The target was nicotinamide riboside kinase 2 from Hexamita inflata: MKIFINGLSCSGKSTLSMKLAEQLNYKIIHTDDYYIDGYEGNWDEPQAFQINKLIEDINSQNDLIVEGIMSYFCVTLISNKENFKLIYIDQTIEKCFERRSKRKQALCCEQEYFQTIVIPGYQKYCKNLFNELKEIVQYEIIDMKSD

The starting design was a helical minibinder of 86 residues: NDEERRRRIRERIVRLRRQSNWLQRKLQKFLAEGGEPDREELEKFRERFERIKRQLEELLEEAEDEEDREDIELIIEKVDEYLEEI

Here is the predicted structure of the unmutated complex.
């Protein structure tokens, strides 16, 4: 089985994904490890990632967790979705921004970047893709909004 | 115009921080592999951090707003800390 886990930045997706991988004894792929070194464009779009390498590595495994902002985009590029599962981490934008500000030393310009770059990428490559893919792939929603 | 120019500077500030943080994560994974790290590979990490630092220093010369300059200086300080680990 291959499990694709996504959510907004700082939603807790990485922590949950590593715990689940340990419980299942699955290998884990983080899409953040596939950025193009020194990429000068938008880091929340597929063009920032080594997509071909990522797909190749996903296809080389039978049992796998794929965690990250481009995990669902990869599902759209793989024709055989047998035994795929989506996990969506549902957390408020406000809580994610609060956590983001604490995990990284806050910059004065941080909020504008989050609103203009991070949120549009999340809407396009996580939320919208989840709504499309959940019609053809089994899924689970993990509600974190009370946390 | 000045607002558009400042917006492009701020976008570059955050992008350079993301690049440095991503590179730092790769360095930490490399150092965690055990044994004595390959000196040639460590020097490649140094060169990449130094390139990011030079871009931040150029951006600091372009930035006029004090908040933007403070953000750039904060990132430079972190990059210098990362370089000390090499």
């Amino acid at each position: 089985m291959k499990i694709f886990i996504n959510g907004l930045s700082c939603s807790g997706k990485s922590t949950l994904s590593m715990k689940l991988a340990e419980q299942l004894n699955y290998k884990i792929i983080h899409t953040d490890d596939y950025y193009i070194d020194g990429y000068e464009g938008n880091w929340d779009e597929p063009q920032a990632f080594q997509i071909n390498k990522l797909i190749e590595d996903i296809n080389s495994q039978n049992d796998l967790i794929v965690e990250g902002i481009m995990s669902y985009f990869c599902v759209t590029l793989i024709s055989n979705k047998e035994n795929f599962k989506l996990i969506y981490i549902d957390q408020t934008i406000e809580k994610c921004f609060e956590r983001r500000s604490k995990r990284k030393q806050a910059l004065c310009c941080e909020q504008e970047y989050f609103q203009t770059i991070v949120i549009p990428g999340y809407q396009k490559y996580c939320k919208n893709l989840f709504n499309e893919l959940k019609e053809i792939v089994q899924y689970e929603i993990i509600d974190m909004k009370s946390d | 115009n000045d607002e558009e120019r400042r917006r492009r500077i701020r976008e570059r500030i955050v992008r350079l921080r993301r690049q440095s943080n991503w590179l730092q994560r790769k360095l930490q994974k490399f150092l965690a592999e055990g044994g004595e790290p390959d000196r040639e590979e460590l020097e490649k990490f140094r060169e990449r951090f130094e390139r990011i630092k030079r871009q931040l220093e150029e951006l600091l010369e372009e930035a006029e707003d004090e908040e933007d300059r403070e953000d750039i200086e904060l990132i430079i300080e972190k990059v210098d800390e990362y370089l000390e680990e090499i």

The site had two main parts. One ran from target Asp32 to Asp44, with acidic side chains surrounding Tyr35 and Trp43. The other comprised the target's Lys104 to Cys108 loop and the following helix, which carried Cys109 and Tyr113. Binder helix 1 spanned both, helix 2 reached the acidic stretch, and helix 3 lay against the loop. All structures and binding outcomes here came from computational prediction, and none was measured. Each candidate was compared with the parent sequence, meaning the best design up to that point.

Arg25Tyr, in helix 1, made a far poorer predicted binder. The arginine had held no consistent contact with the target, and the tyrosine variant could not be placed reliably, so contacts did not explain the drop. Removing a positive charge near an acidic surface may have contributed.

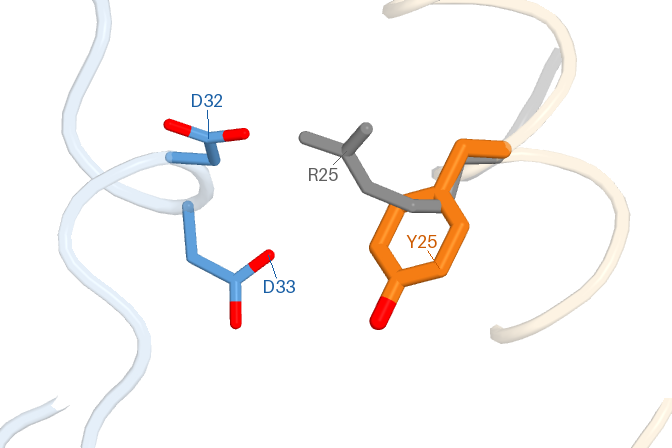
Arg25Tyr overlaid on the parent's pose, with the old side chain gray, the new one orange, and target Asp32 and Asp33 blue. Throughout, dashed lines are the polar contacts of just the one model drawn; the text counts only contacts that most of the models share.

Arg7Glu and Ile13Tyr in helix 1, with Lys78Arg in helix 3, underperformed badly in silico. Ile13 had rested against target Cys109, while Arg7 and Lys78 had only grazed target Glu112 and Gln105, respectively. Tyrosine may have been too bulky, but the candidate's placement was uncertain and no substitution could be singled out.

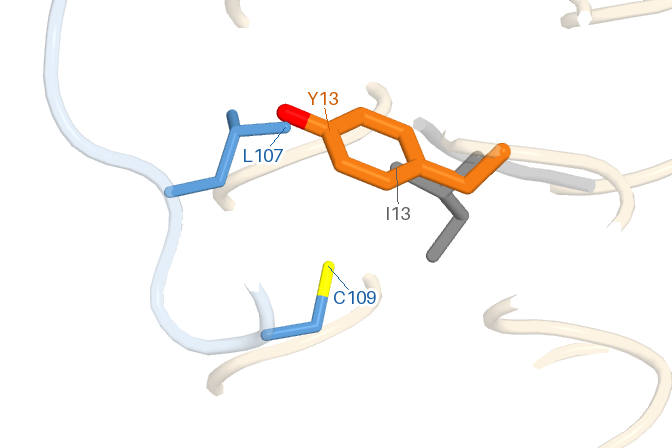
Ile13Tyr superimposed on the parent's pose, beside target Leu107 and Cys109.

With Asp71Glu in helix 3, predicted affinity fell. The aspartate had lain against target Leu107 and Cys108 and hydrogen bonded to the backbone of Cys108 and Cys109. Glutamate kept only the Leu107 contact, and binder Ile75 lost its hold on that leucine. Since the charge was unchanged, the extra methylene probably put the carboxylate out of register with the backbone.

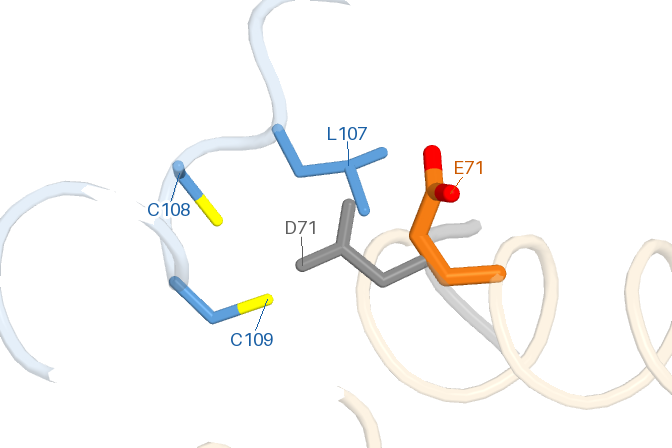
Asp71Glu with target Leu107, Cys108 and Cys109.

Ile13Thr, Gln55Lys and Asp68Val, one in each helix, together gave a far better predicted binder. Lys55 formed a salt bridge with target Glu40, which glutamine had only brushed. Thr13 gave up the contact with target Cys109, and binder Val14 picked it up. Val68 lightly touched target Cys108 and Cys109, where aspartate had made no lasting contact. The salt bridge was a plausible contributor, though the substitutions were never separated. All three entered the parent sequence.

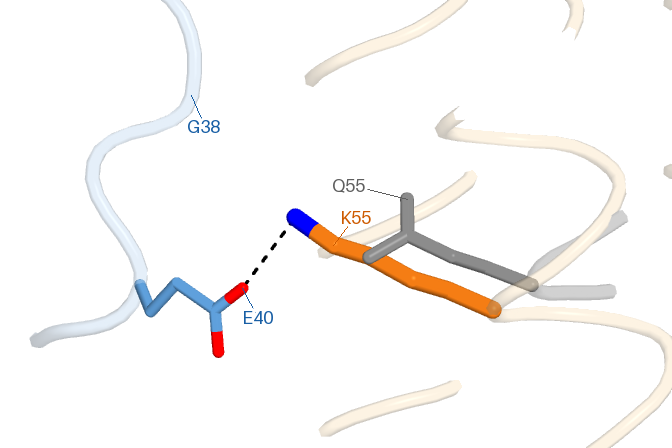
Gln55Lys near target Gly38 and Glu40.

Arg10Lys and Arg15Lys in helix 1, plus Arg51Phe in helix 2, caused a steep drop in predicted affinity. Lys10 preserved the salt bridge to target Glu112. Lys15 still bonded to the backbone of target Glu40 but no longer lay against that residue. Phe51 skimmed the same glutamate, and binder Lys55 lost its bridge to it. The cost may therefore have come from disturbing the group around Glu40.

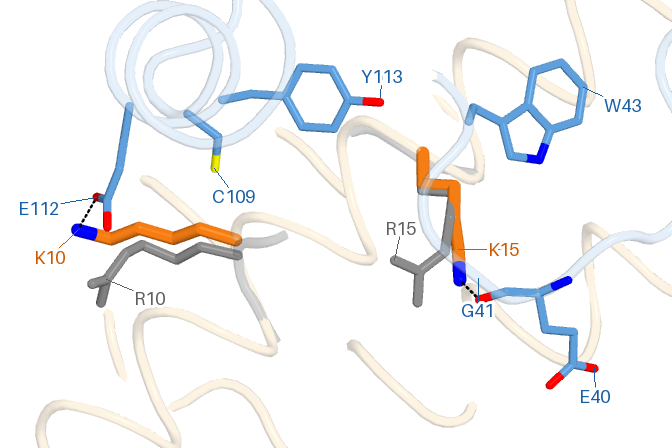
Arg15Lys and Arg10Lys among target Glu40, Trp43, Cys109 and Glu112.

A candidate spreading Glu11Gln, Arg48Leu and Asp71Asn across the three helices also underperformed heavily in silico. Gln11 retained the contacts with target Tyr113 and Ile117. Leu48 still touched target Asp37 but could not replace arginine's salt bridge, and Asn71 kept the backbone bond to target Cys108 while losing the one to Cys109. Either polar loss could have mattered.

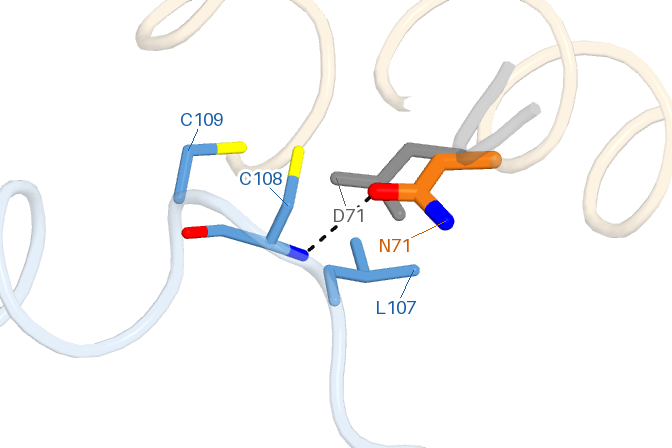
Asp71Asn beside target Leu107, Cys108 and Cys109.

Lys78Glu, in helix 3, raised predicted affinity. The lysine had lacked a stable partner, whereas glutamate made glancing contact with target Lys104. Binder Asn21 and Tyr82 both gained hydrogen bonds to Lys104, although binder Arg17 lost its salt bridge to target Glu110. Reversing the charge probably let the target's lysine settle against the binder, which would make much of the benefit indirect. Glu78 was carried forward.

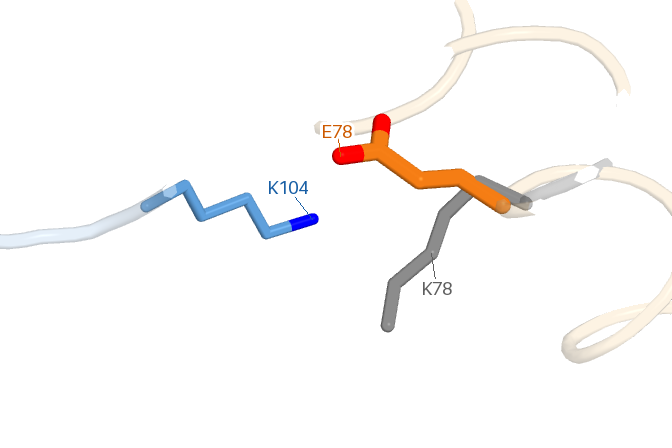
Lys78Glu and target Lys104.

Combining Arg51Lys, Asp71Asn and the reversion Glu78Lys produced a poorer predicted binder. The hydrogen bonds from binder Asn21 and Tyr82 to target Lys104 disappeared, consistent with their depending on Glu78. Asn71 again missed the backbone of target Cys109, however, and position 51 lost a faint contact with target Asp37, so the reversion could not take sole blame.

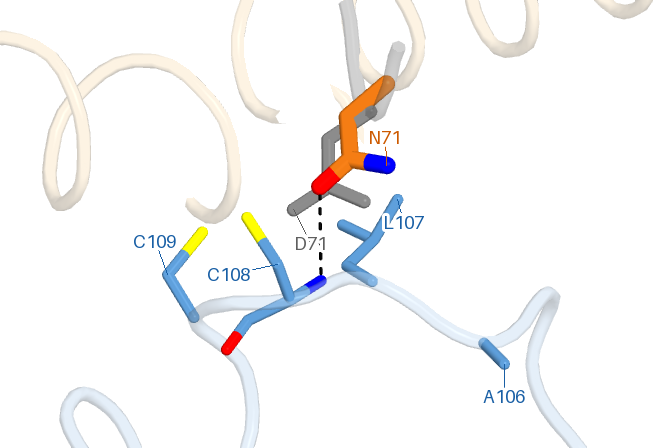
Asp71Asn alongside target Ala106 through Cys109.

Ile75Trp, in helix 3, sent predicted affinity sharply down. Isoleucine had nestled against target Leu107, but tryptophan met target Glu110 instead. Binder Arg17 lost its contacts with target Leu107 and the Gln105 backbone, and binder Asn21 lost its bond to target Lys104. The large ring apparently disrupted the fit of its neighbors along the loop.

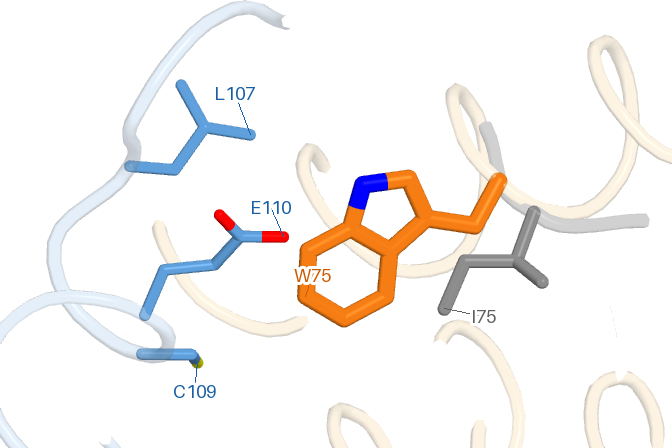
Ile75Trp with target Leu107, Cys109 and Glu110.

Glu67Lys, earlier in helix 3, left predicted affinity about level, and the parent sequence was retained. Both side chains leaned on target Cys108, suggesting that this contact did not depend on charge.

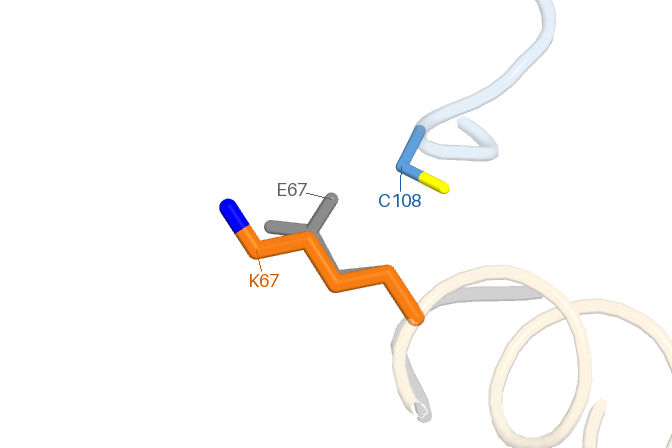
Glu67Lys next to target Cys108.

The helix 1 substitution Glu11Arg performed much like the parent in silico and was not kept. Glutamate had touched target Tyr113 and Ile117, while arginine touched only Ile117. Neither the negative charge nor the tyrosine contact seemed essential at this position.

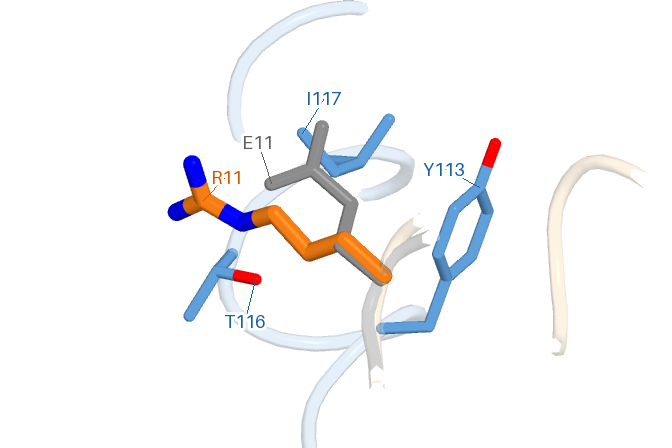
Glu11Arg near target Tyr113, Thr116 and Ile117.

Shortening a side chain with Glu67Asp made no appreciable difference to predicted binding. Aspartate still reached target Cys108, so position 67 appeared tolerant of length as well as charge. The parent kept its glutamate.

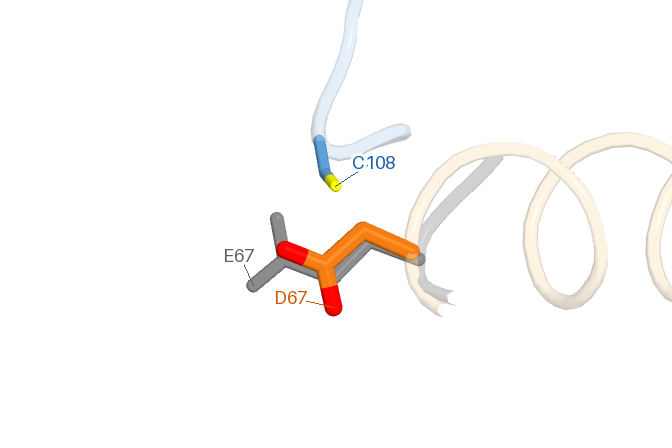
Glu67Asp next to target Cys108.

Asp71Glu, tried on the updated parent, again underperformed in silico. This time glutamate held on to target Leu107 and Cys108, including the Cys108 backbone bond, but the bond to Cys109 was missing once more. That shared loss suggested that aspartate's shorter reach suited this spot, where backbone amides at the start of a target helix could welcome a well-placed carboxylate.

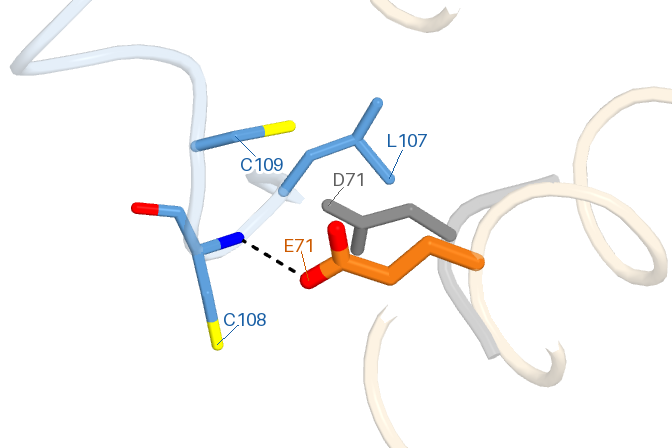
Asp71Glu against target Leu107, Cys108 and Cys109.

Arg10Leu, Arg17Met and Asp71Arg yielded a much poorer predicted binder. In helix 1, Leu10 stayed against target Cys109 without the salt bridge to Glu112, and Met17 touched target Gln105 and Leu107 without arginine's backbone bond. Arg71 contacted target Cys108 but made neither of aspartate's hydrogen bonds. Each position thus kept some contact while losing polar interactions, and their separate costs were unknown.

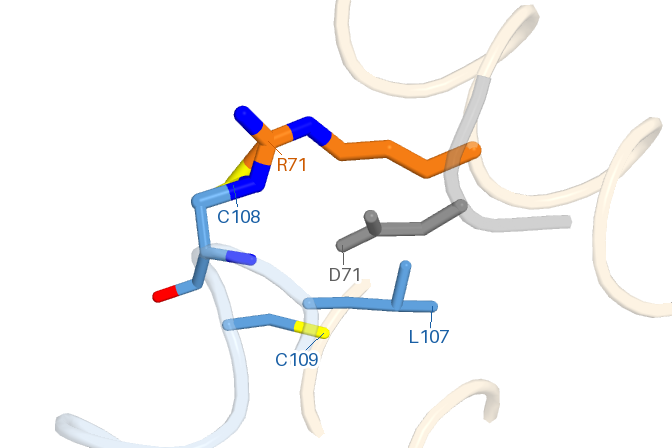
Asp71Arg beside target Leu107, Cys108 and Cys109.

With Lys55Arg in helix 2, predicted affinity held steady, and lysine stayed in the parent. Arginine made the same salt bridge to target Glu40, implying that either positive side chain could serve.

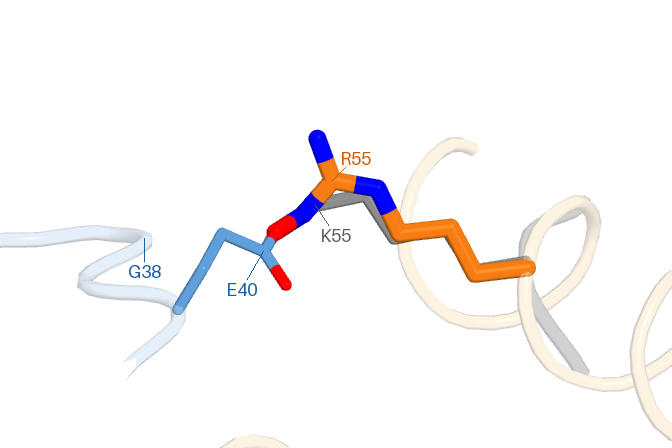
Lys55Arg near target Gly38 and Glu40.

Arg18Ile and Gln19Val in the middle of helix 1, with Arg51Asn, lowered predicted affinity greatly. Arg18 had hydrogen bonded to target Tyr35 and Tyr113, lain against Trp43 and paired with Asp44, despite the like charge of target Arg100 nearby. Isoleucine managed only a contact with Tyr113. Val19 stayed on target Trp43 but lost glutamine's bond to the Tyr39 backbone, and Asn51 had no regular partner. Losing the arginine's network, which linked both parts of the site, was the likeliest cause, though it was not isolated.

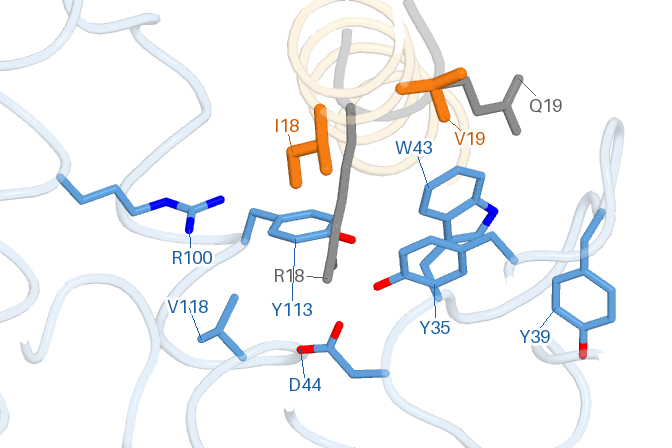
Arg18Ile and Gln19Val among target Tyr35, Tyr39, Trp43, Asp44, Arg100 and Tyr113.

Glu67Arg roughly matched the parent in silico and was not adopted. Arginine rested on target Cys108, as glutamate, lysine and aspartate had, again suggesting that charge mattered little there.

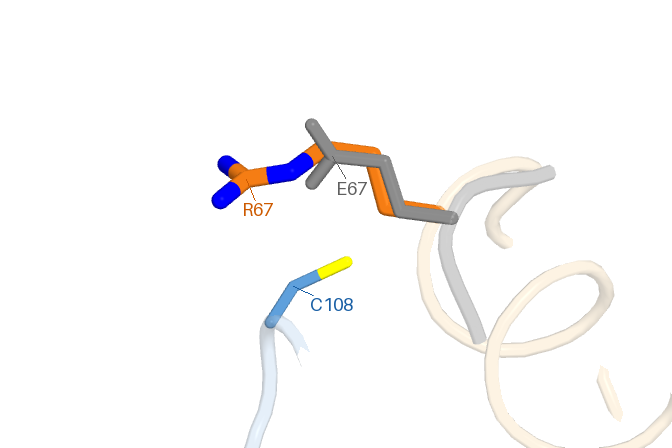
Glu67Arg next to target Cys108.

The candidate with Gln19Val, Arg51Lys and Asp71Thr was a poorer predicted binder than its parent. Val19 again lacked the bond to target Tyr39, and Lys51 lost the light touch on target Asp37. Thr71 remained against target Leu107 and Cys108 without bonding to the backbone. Simple contact seemed an inadequate replacement for those hydrogen bonds.

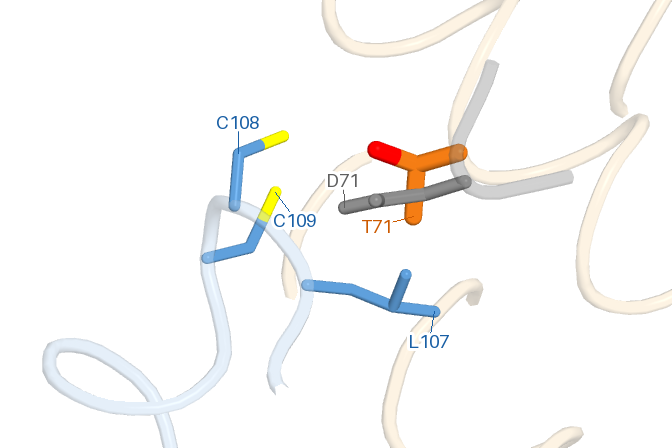
Asp71Thr beside target Leu107, Cys108 and Cys109.

Glu11Phe, Arg15Asp and Arg17Asp, all in helix 1, underperformed in silico. Phe11 added contacts with target Glu112 and Thr116. Asp15 bonded to target Tyr113 but gave up arginine's hold on Glu40 and Trp43, while Asp17 paired with target Lys104 and lost the bond to the Gln105 backbone. Binder Asp71 also lost its bond to target Cys109. The new contacts apparently did not offset the losses, though no single substitution could be blamed.

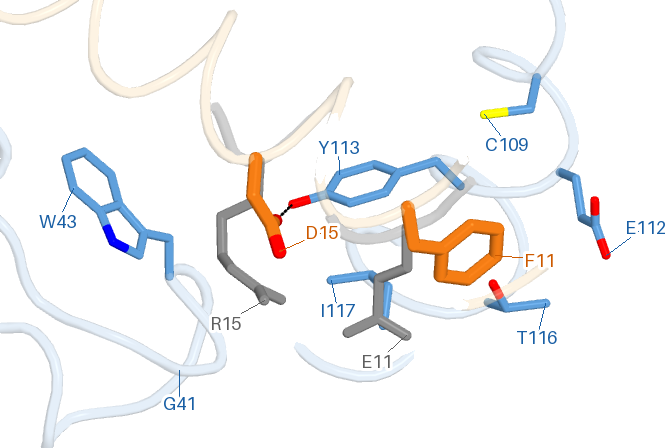
Glu11Phe and Arg15Asp among target Trp43, Glu112, Tyr113, Thr116 and Ile117.

The best design overall carried Ile13Thr, Gln55Lys, Asp68Val and Lys78Glu. It had a confidently modelled interface and was a far better predicted binder than the starting design: NDEERRRRIRERTVRLRRQSNWLQRKLQKFLAEGGEPDREELEKFRERFERIKRKLEELLEEAEDEEVREDIELIIEEVDEYLEEI

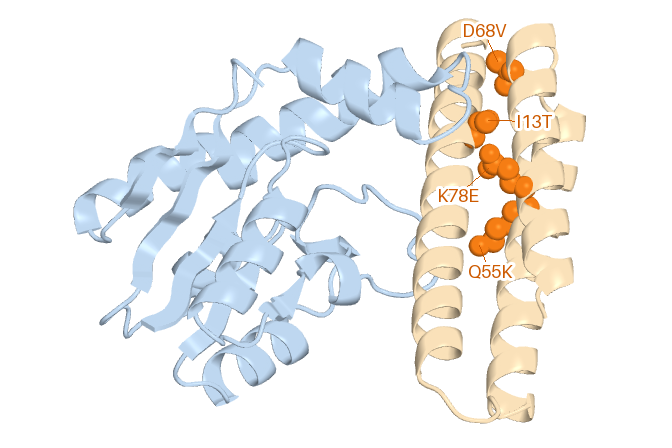
The whole final complex, with the target pale blue, the binder pale orange and the side chains that differ from the start as orange spheres.

Against this target, the predictions favored a helix 1 that joined both parts of the site through long polar side chains. Binder Arg18 sat among target Tyr35, Trp43, Asp44 and Tyr113, while binder Arg15, Arg17 and Gln19 bonded to the target's backbone. Binder Val14 and Trp22 supplied nonpolar contact, though neither was varied. Complementary charges surrounded this core: binder Arg10 faced target Glu112, binder Arg48 faced target Asp37, lysine or arginine at binder position 55 faced target Glu40, and binder Glu78 lay near target Lys104.

In helix 3, the predictions favored aspartate at position 71, the only side chain tried there that bonded to the backbone of both target Cys108 and Cys109, and the compact Ile75 against target Leu107. Binder positions 11 and 67 accepted either charge. The changes to avoid were tyrosine in place of binder Arg25, a large ring at position 75, a longer acid at position 71 and, judging from the combined substitutions, trading hydrogen bonds or salt bridges for nonpolar contact alone.